A binder for this site on hydroxymyristoyl-ACP dehydratase, from a Myxococcales bacterium, faces a mixed chemical problem. Nonpolar helical surface lies between an arginine-bearing strand and loops rich in aromatic rings and exposed backbone. Covering nonpolar atoms is generally favorable, but polar groups stripped of water need new partners. All structures and outcomes here were computed, so each change in binding is a prediction rather than a measurement.

Target sequence: MSAPLRRDFPTGAPRRERDDDRERVTVAVEVPADMLYFSGHFPGYPILPGVAQLVPLVVGQIRGAWADLERPRRLSRLKFRQPIFPGAQLELQLERRGDAARVQFRLLRDGRTCSEGAVDYTPAAA

Starting 64-residue minibinder: PLFLENYDPDMFFEVLKKLHKMLKTSPIKEVVEYIKEVLGLEVSEEDVRNFFKYDVEIYDEILQ

This is the structural model for those sequences.
């Protein structure tokens, strides 16, 4: 009998900092070994898929951080610098300037960037 | 998009599995189209290569 695989990343409380019109949200993130996303990716060498980092984690956390950012439209400036393995302890940094429809993210392990990029949102109507 | 408004992790995992196969077997342009169609997200071919395909390439190197 196997336990159900985890779908959600365990996260700590977001910490929000504002400096002029720059706002940064920082979230501690855990990547348990029993997450669904490791299934078949890859046998003998489990790696957290880049798309699982972007959609359930990054986009999910942006929605919690800024309620006015509803519909992501575009991904840009993506870099996958280091693989993320089961058991990882990460820090997600989200940065937004003013009311811009763009959020920059960095996902760090031990102070080193594993993944980074930007998410563009549909601007609010007029 | 509708996907993110009605997010279902099991449905997302089915998308992820198909995406993994396409990253190994399909032209990058088809991957870009698939991501736009199922996730509603625009992404360049360069970003697909540098981000989405990168973990597949690491694994292929380990196997050799």

Each variant was made from, and compared with, the best design so far, called the template. Residues belong to the binder unless marked as the target's.

## Variant 1

Phe12 to Gly, Asp47 to Lys, Tyr54 to Phe and Tyr59 to Phe together underperformed badly in silico. No reliable complex emerged, leaving the cause uncertain. Glycine removed a ring that had covered target Tyr37, Val51, Ala52, Val55 and Pro56, while lysine reversed the charge of a residue hydrogen-bonded to the backbone of target Arg77 and Leu78.

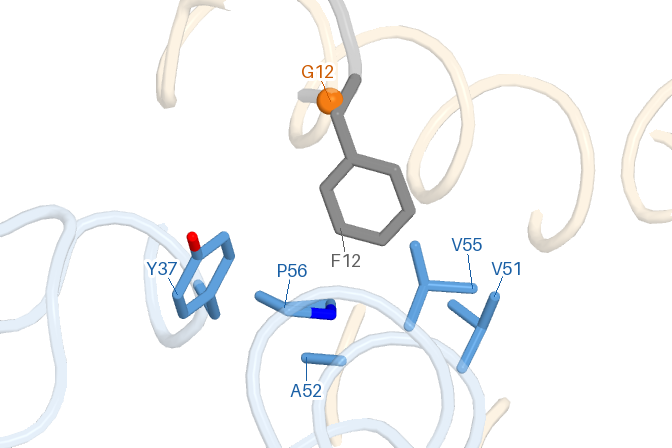
Phe12 to Gly, overlaid on the template's pose, with the old residue gray, the new orange, and target residues including Tyr37 and Val55 blue. Dashes in these pictures mark polar contacts in a single prediction; only those that persist from model to model count as bonds in the text.

## Variant 2

Phe13 to Lys, Phe51 to Tyr, Phe52 to Met and Tyr54 to Phe were predicted to weaken binding. Tyr51 hydrogen-bonded to the backbone of target Gly50 and Val51 but left target Leu54 and Leu78, and Met52 made no lasting contact. The new bonds probably did not repay the lost nonpolar packing.

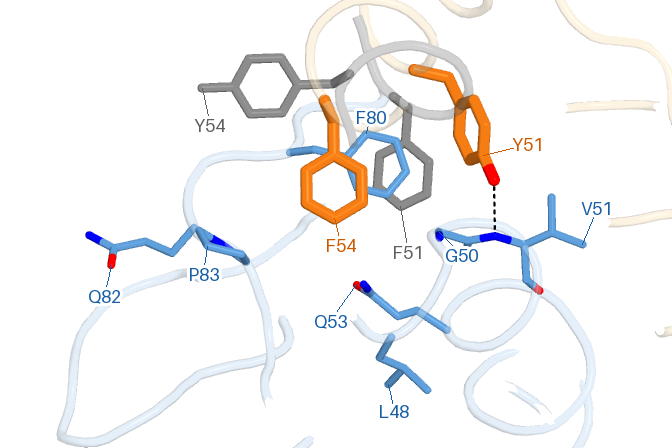
Phe51 to Tyr and Tyr54 to Phe, near target Gly50, Val51 and Phe80.

## Variant 3

With Phe13 to Gln, Asp55 to His and Val56 to Gln, the design came out far behind in the prediction. Asp55 had hydrogen-bonded to target His41 and the backbone of target Gly50; histidine only grazed them. Both glutamines also gave up packing, so the damage may have been shared.

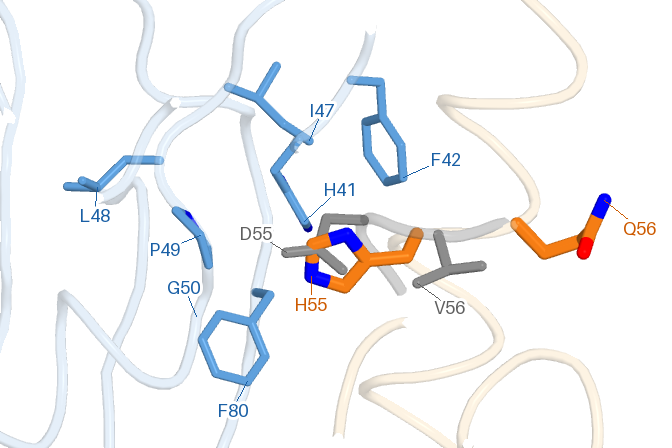
Asp55 to His and Val56 to Gln, near target His41, Phe42 and Gly50.

## Variant 4

Phe13 to Glu, Gly40 to Asn, Leu41 to Tyr and Glu42 to Arg were expected to reduce affinity sharply. The binder could not be placed with confidence. Glu42 had formed salt bridges with target Arg73 and Arg74, so another arginine there plausibly turned attraction into repulsion.

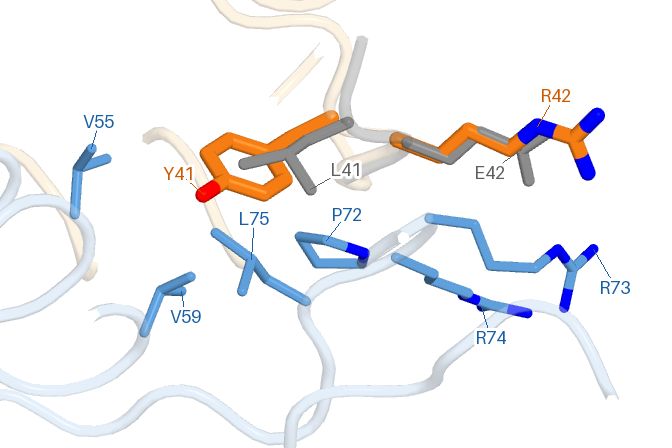
Leu41 to Tyr and Glu42 to Arg, beside target Pro72 through Leu75.

## Variant 5

The combination of Phe12 to Trp, Leu19 to Gln, Phe52 to Met and Tyr54 to Lys greatly underperformed in silico. It gave no dependable binding geometry. Phe12, Leu19 and Phe52 had all touched target Val51, and changing size and polarity around it may have disrupted that hydrophobic cluster.

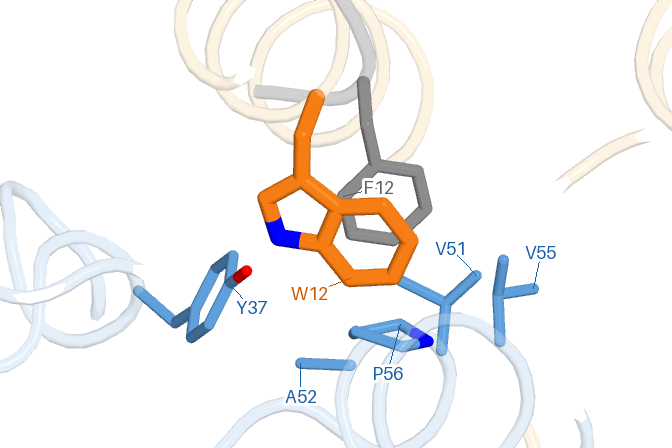
Phe12 to Trp, overlaid on the template's pose, near target Tyr37, Val51 and Val55.

## Variant 6

Leu41 to Phe, Val43 to Leu and Phe51 to Gln came out behind in the prediction. Both loop residues packed against target Leu75. Gln51 hydrogen-bonded to the backbone of target Leu78 and Phe80 but lost target Gly50 and Leu54, again suggesting that position 51 needed nonpolar contact more than hydrogen bonds.

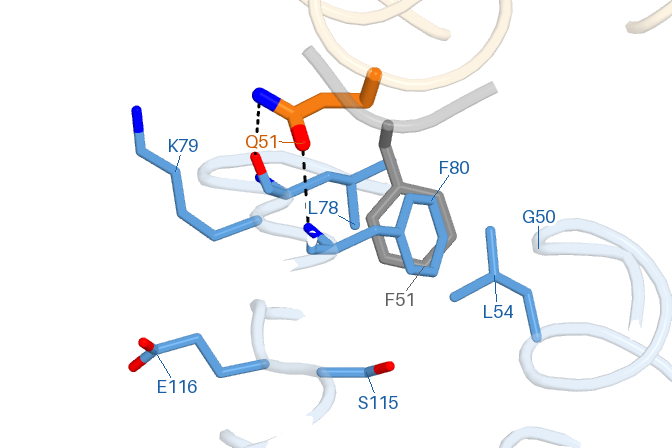
Phe51 to Gln, among target Leu54, Leu78 and Phe80.

## Variant 7

Asp10 to Glu, Leu41 to Pro and Glu42 to Arg were predicted to weaken binding severely. No trustworthy pose was found. In the template, Glu42 paired backbone to backbone with target Arg73 and Leu75. Proline could have distorted this pairing, compounding the charge reversal next to it.

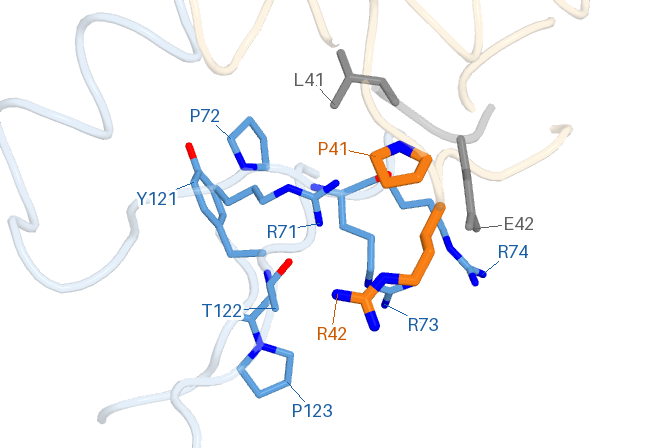
Leu41 to Pro and Glu42 to Arg, overlaid on the template's pose, near target Arg73 and Arg74.

## Variant 8

A variant carrying Pro1 to Met, Phe13 to Tyr, His20 to Arg and Ile58 to Val underperformed in silico. Tyr13 and Arg20 gained hydrogen bonds to the backbone of target Ser39 and Gly40, respectively. However, position 20 lost target Pro49, and Phe51 and Phe52 shed some packing, which perhaps outweighed those gains.

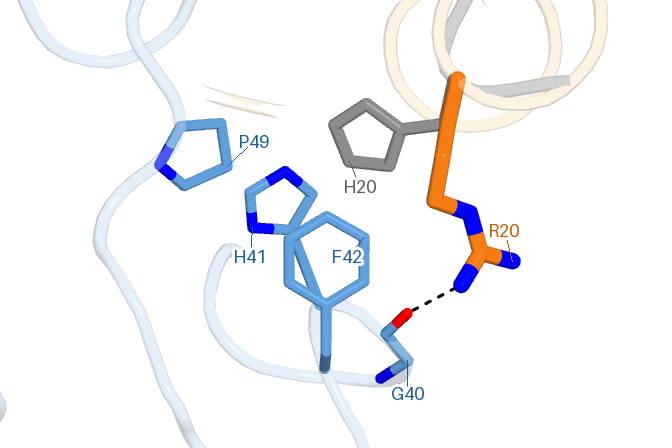
His20 to Arg, beside target Gly40, His41 and Pro49.

## Variant 9

Leu16 to Gln, His20 to Val and Asp55 to Glu were predicted to strengthen binding, and this variant became the template. Gln16 hydrogen-bonded to target His41, while Val20 settled against target Phe42. The longer Glu55 kept the aspartate's hydrogen bonds and also reached target Pro49. The three apparently suited this target loop as a group, offering polar partners to its histidine and hydrocarbon to its phenylalanine.

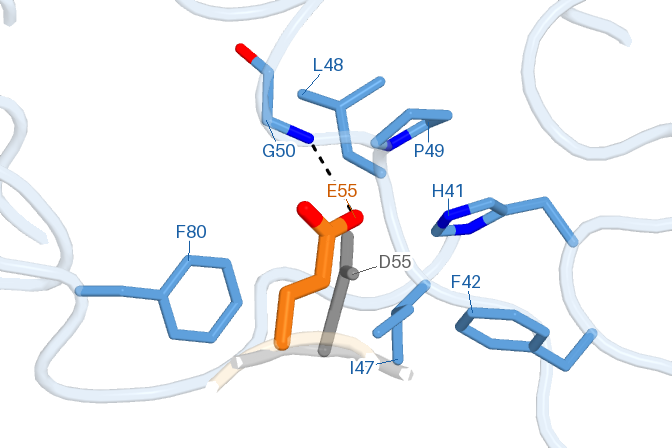
Asp55 to Glu, near target His41, Pro49 and Gly50.

## Variant 10

Tyr7 to Phe, Phe51 to Leu and Tyr59 to Ile came out about level in the prediction, so the template was retained. Leu51 still covered target Gly50, Leu54 and Phe80, suggesting that a ring was unnecessary there. Hydrogen bonds from both tyrosines disappeared, possibly offset by new ones from Asn50 and Tyr54 to the target backbone.

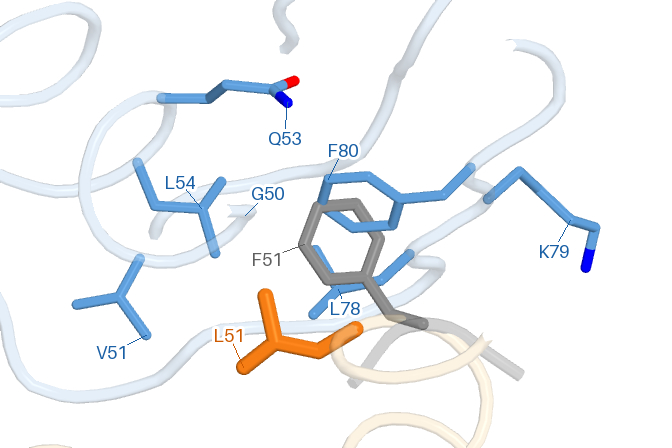
Phe51 to Leu, among target Gly50, Leu54 and Phe80.

## Variant 11

Val43 to Ile, Phe51 to Leu, Tyr54 to Phe and Ile62 to Gln outperformed the template in silico and were all carried forward. Ile43 packed against target Leu75, which valine had only brushed. Phe54 lay along target Phe80, Arg81, Gln82 and Pro83, where tyrosine had packed against only the first. This broader fit may explain the gain, although Gln62 lost target Tyr45 and no mutation was tested alone.

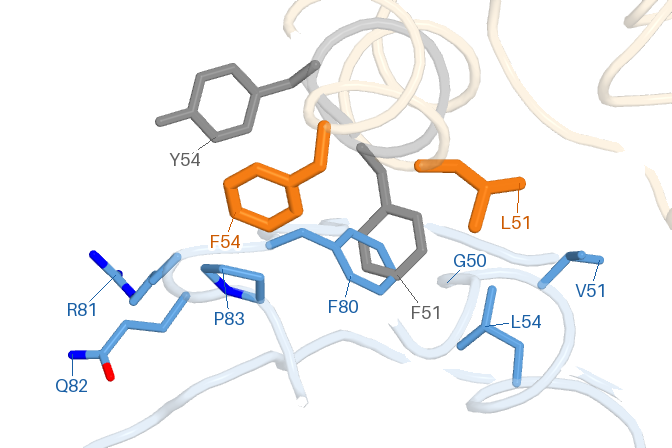
Phe51 to Leu and Tyr54 to Phe, with target Leu54 and Phe80 through Pro83.

## Variant 12

Pro9 to Lys, Leu19 to Tyr and Gly40 to Ser were expected to reduce affinity. Position 9 shifted from target Arg7 to target Leu36, and Asp10 lost its salt bridge to that arginine. The added positive charge may have disfavored an approach to the arginine.

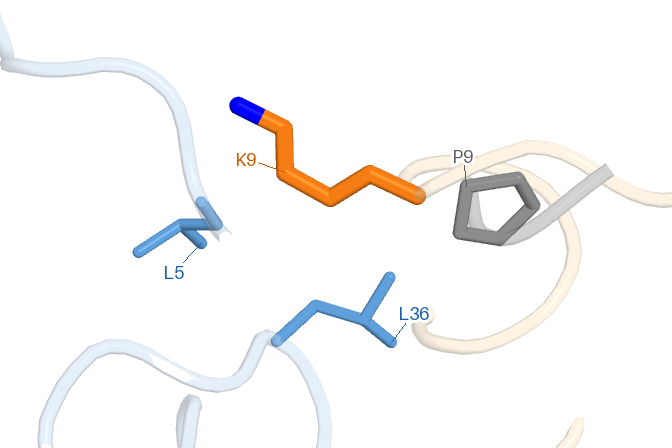
Pro9 to Lys, with the template overlaid on the new pose, near target Leu5 and Leu36.

## Variant 13

Together, Glu5 to Gln, Phe12 to Met, Phe13 to Tyr and Glu55 to Asn came out behind in the prediction. Met12 kept most of the ring's partners but lost target Ala52. The shorter, neutral Asn55 no longer bonded to target His41, and Val20 also left that loop, suggesting a looser hold on it.

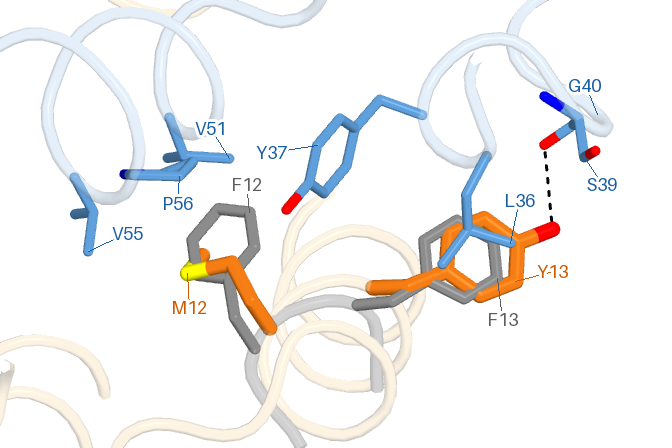
Phe12 to Met and Phe13 to Tyr, near target Leu36, Tyr37 and Ser39.

## Variant 14

Leu19 to Ile, Gly40 to Ser, Ile43 to Leu and Phe54 to Met underperformed by a wide margin in silico. Leu43 still met target Leu75, but Met54 abandoned the target's Phe80 to Pro83 segment for target Ile47. Losing the flat ring was a likely cost, as was the retreat of Phe12 from target Val55 and Pro56.

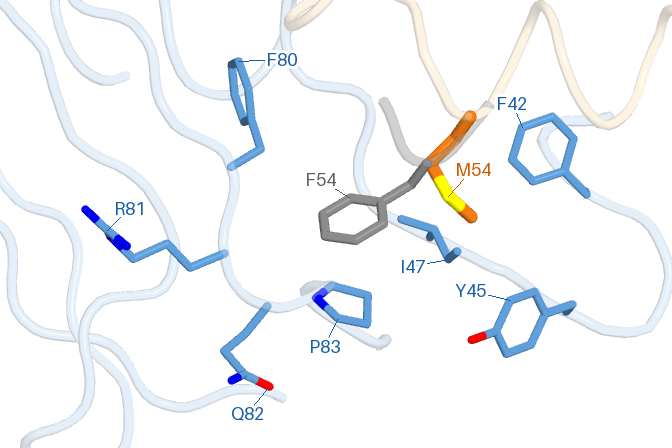
Phe54 to Met, with target Ile47, Phe80 and Pro83.

## Variant 15

Pro1 to Lys, Leu4 to Ile and Glu42 to Asn were predicted to weaken binding greatly. Asn42 preserved the backbone pairing but lost the salt bridge to target Arg73, while Asp10 lost its own to target Arg7. A less acidic binder may have complemented these arginines poorly.

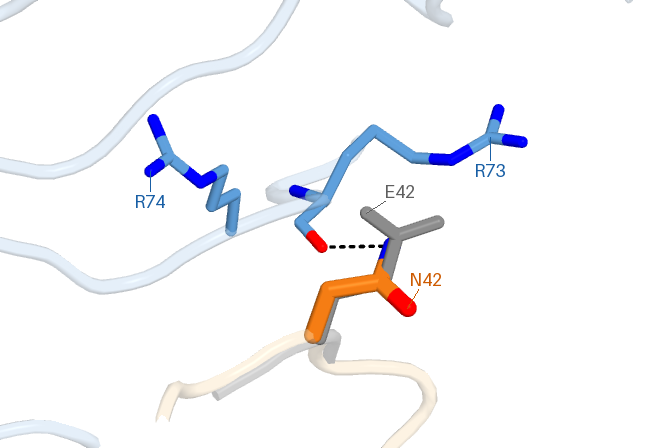
Glu42 to Asn, beside target Arg73 and Arg74.

## Variant 16

Leu4 to Phe, Tyr59 to Ile and Glu61 to Lys were expected to enhance affinity, and all entered the template. Phe4 kept the contacts with target Pro72 and Arg63 and extended onto target Val55 and Val59. Ile59 stayed against target Phe42, and Lys61 had no stable target partner. The added nonpolar coverage at position 4 was a plausible contributor, alongside a restored bond from Glu55 to the backbone of target Gly50.

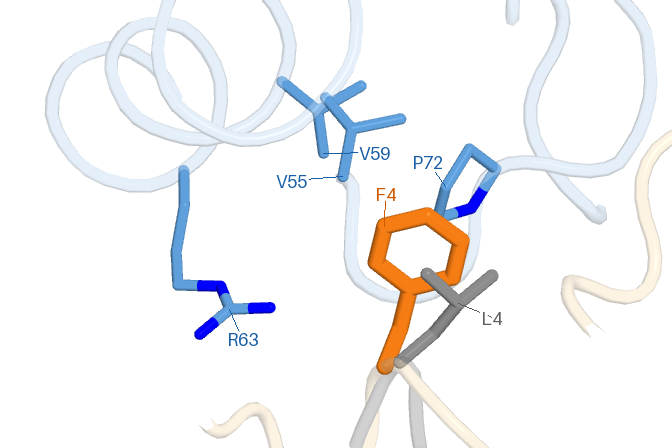
Leu4 to Phe, among target Val55, Val59, Arg63 and Pro72.

## Variant 17

With Phe12 to Leu, Glu55 to Gly and Gln62 to Arg, the design fell far behind in the prediction. Leu12 lost target Tyr37, Val51 and Ala52, and Gly55 gave up target His41 and Gly50. Arg62 retained a hydrogen bond to the backbone of target Pro43, making the two truncations the likelier causes.

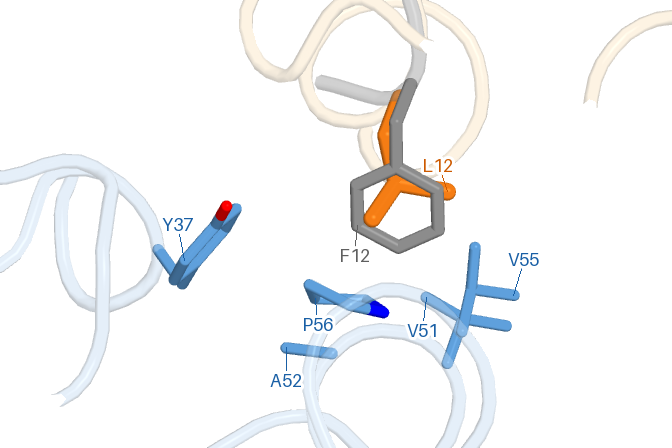
Phe12 to Leu, near target Tyr37, Val51 and Val55.

## What the predictions favor

Variant 16 was the best design, far ahead of the start in the prediction, and combined its own mutations with those of variants 9 and 11.

Final sequence: PLFFENYDPDMFFEVQKKLVKMLKTSPIKEVVEYIKEVLGLEISEEDVRNLFKFEVEIIDKQLQ

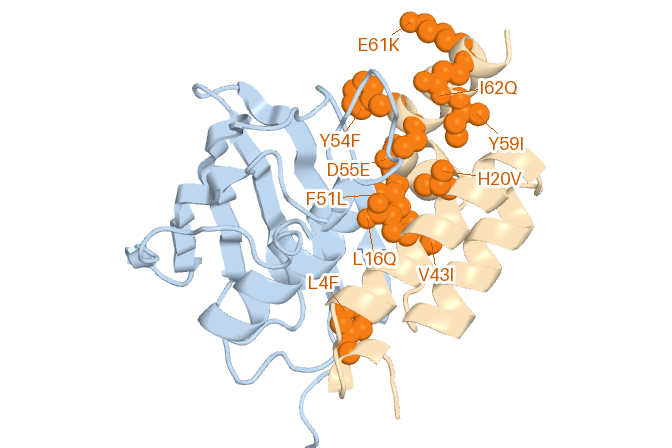
The final complex, with the target pale blue, the binder pale orange, and side chains that differ from the start as orange spheres.

Because mutations came in groups, preferences at single positions remain inferences. The predictions favored phenylalanine at positions 4 and 12, over the helical surface around target Val55, and at 54, along target Phe80 to Pro83. Position 51 suited a nonpolar leucine or phenylalanine reaching target Leu54. Aliphatic side chains served at 41 and 43 against target Leu75, and at 20 and 59 against target Phe42.

The favored polar residues were Gln16, Glu55 beside target His41 and Gly50, Asp47 against the target backbone, and Glu42 paired with the arginine-bearing strand, although its salt bridges were absent from the final model. The predictions argued against resizing Phe12, removing the acid at 42 or 55, placing positive charge near the target's arginines, and trading nonpolar packing at 51 for hydrogen bonds.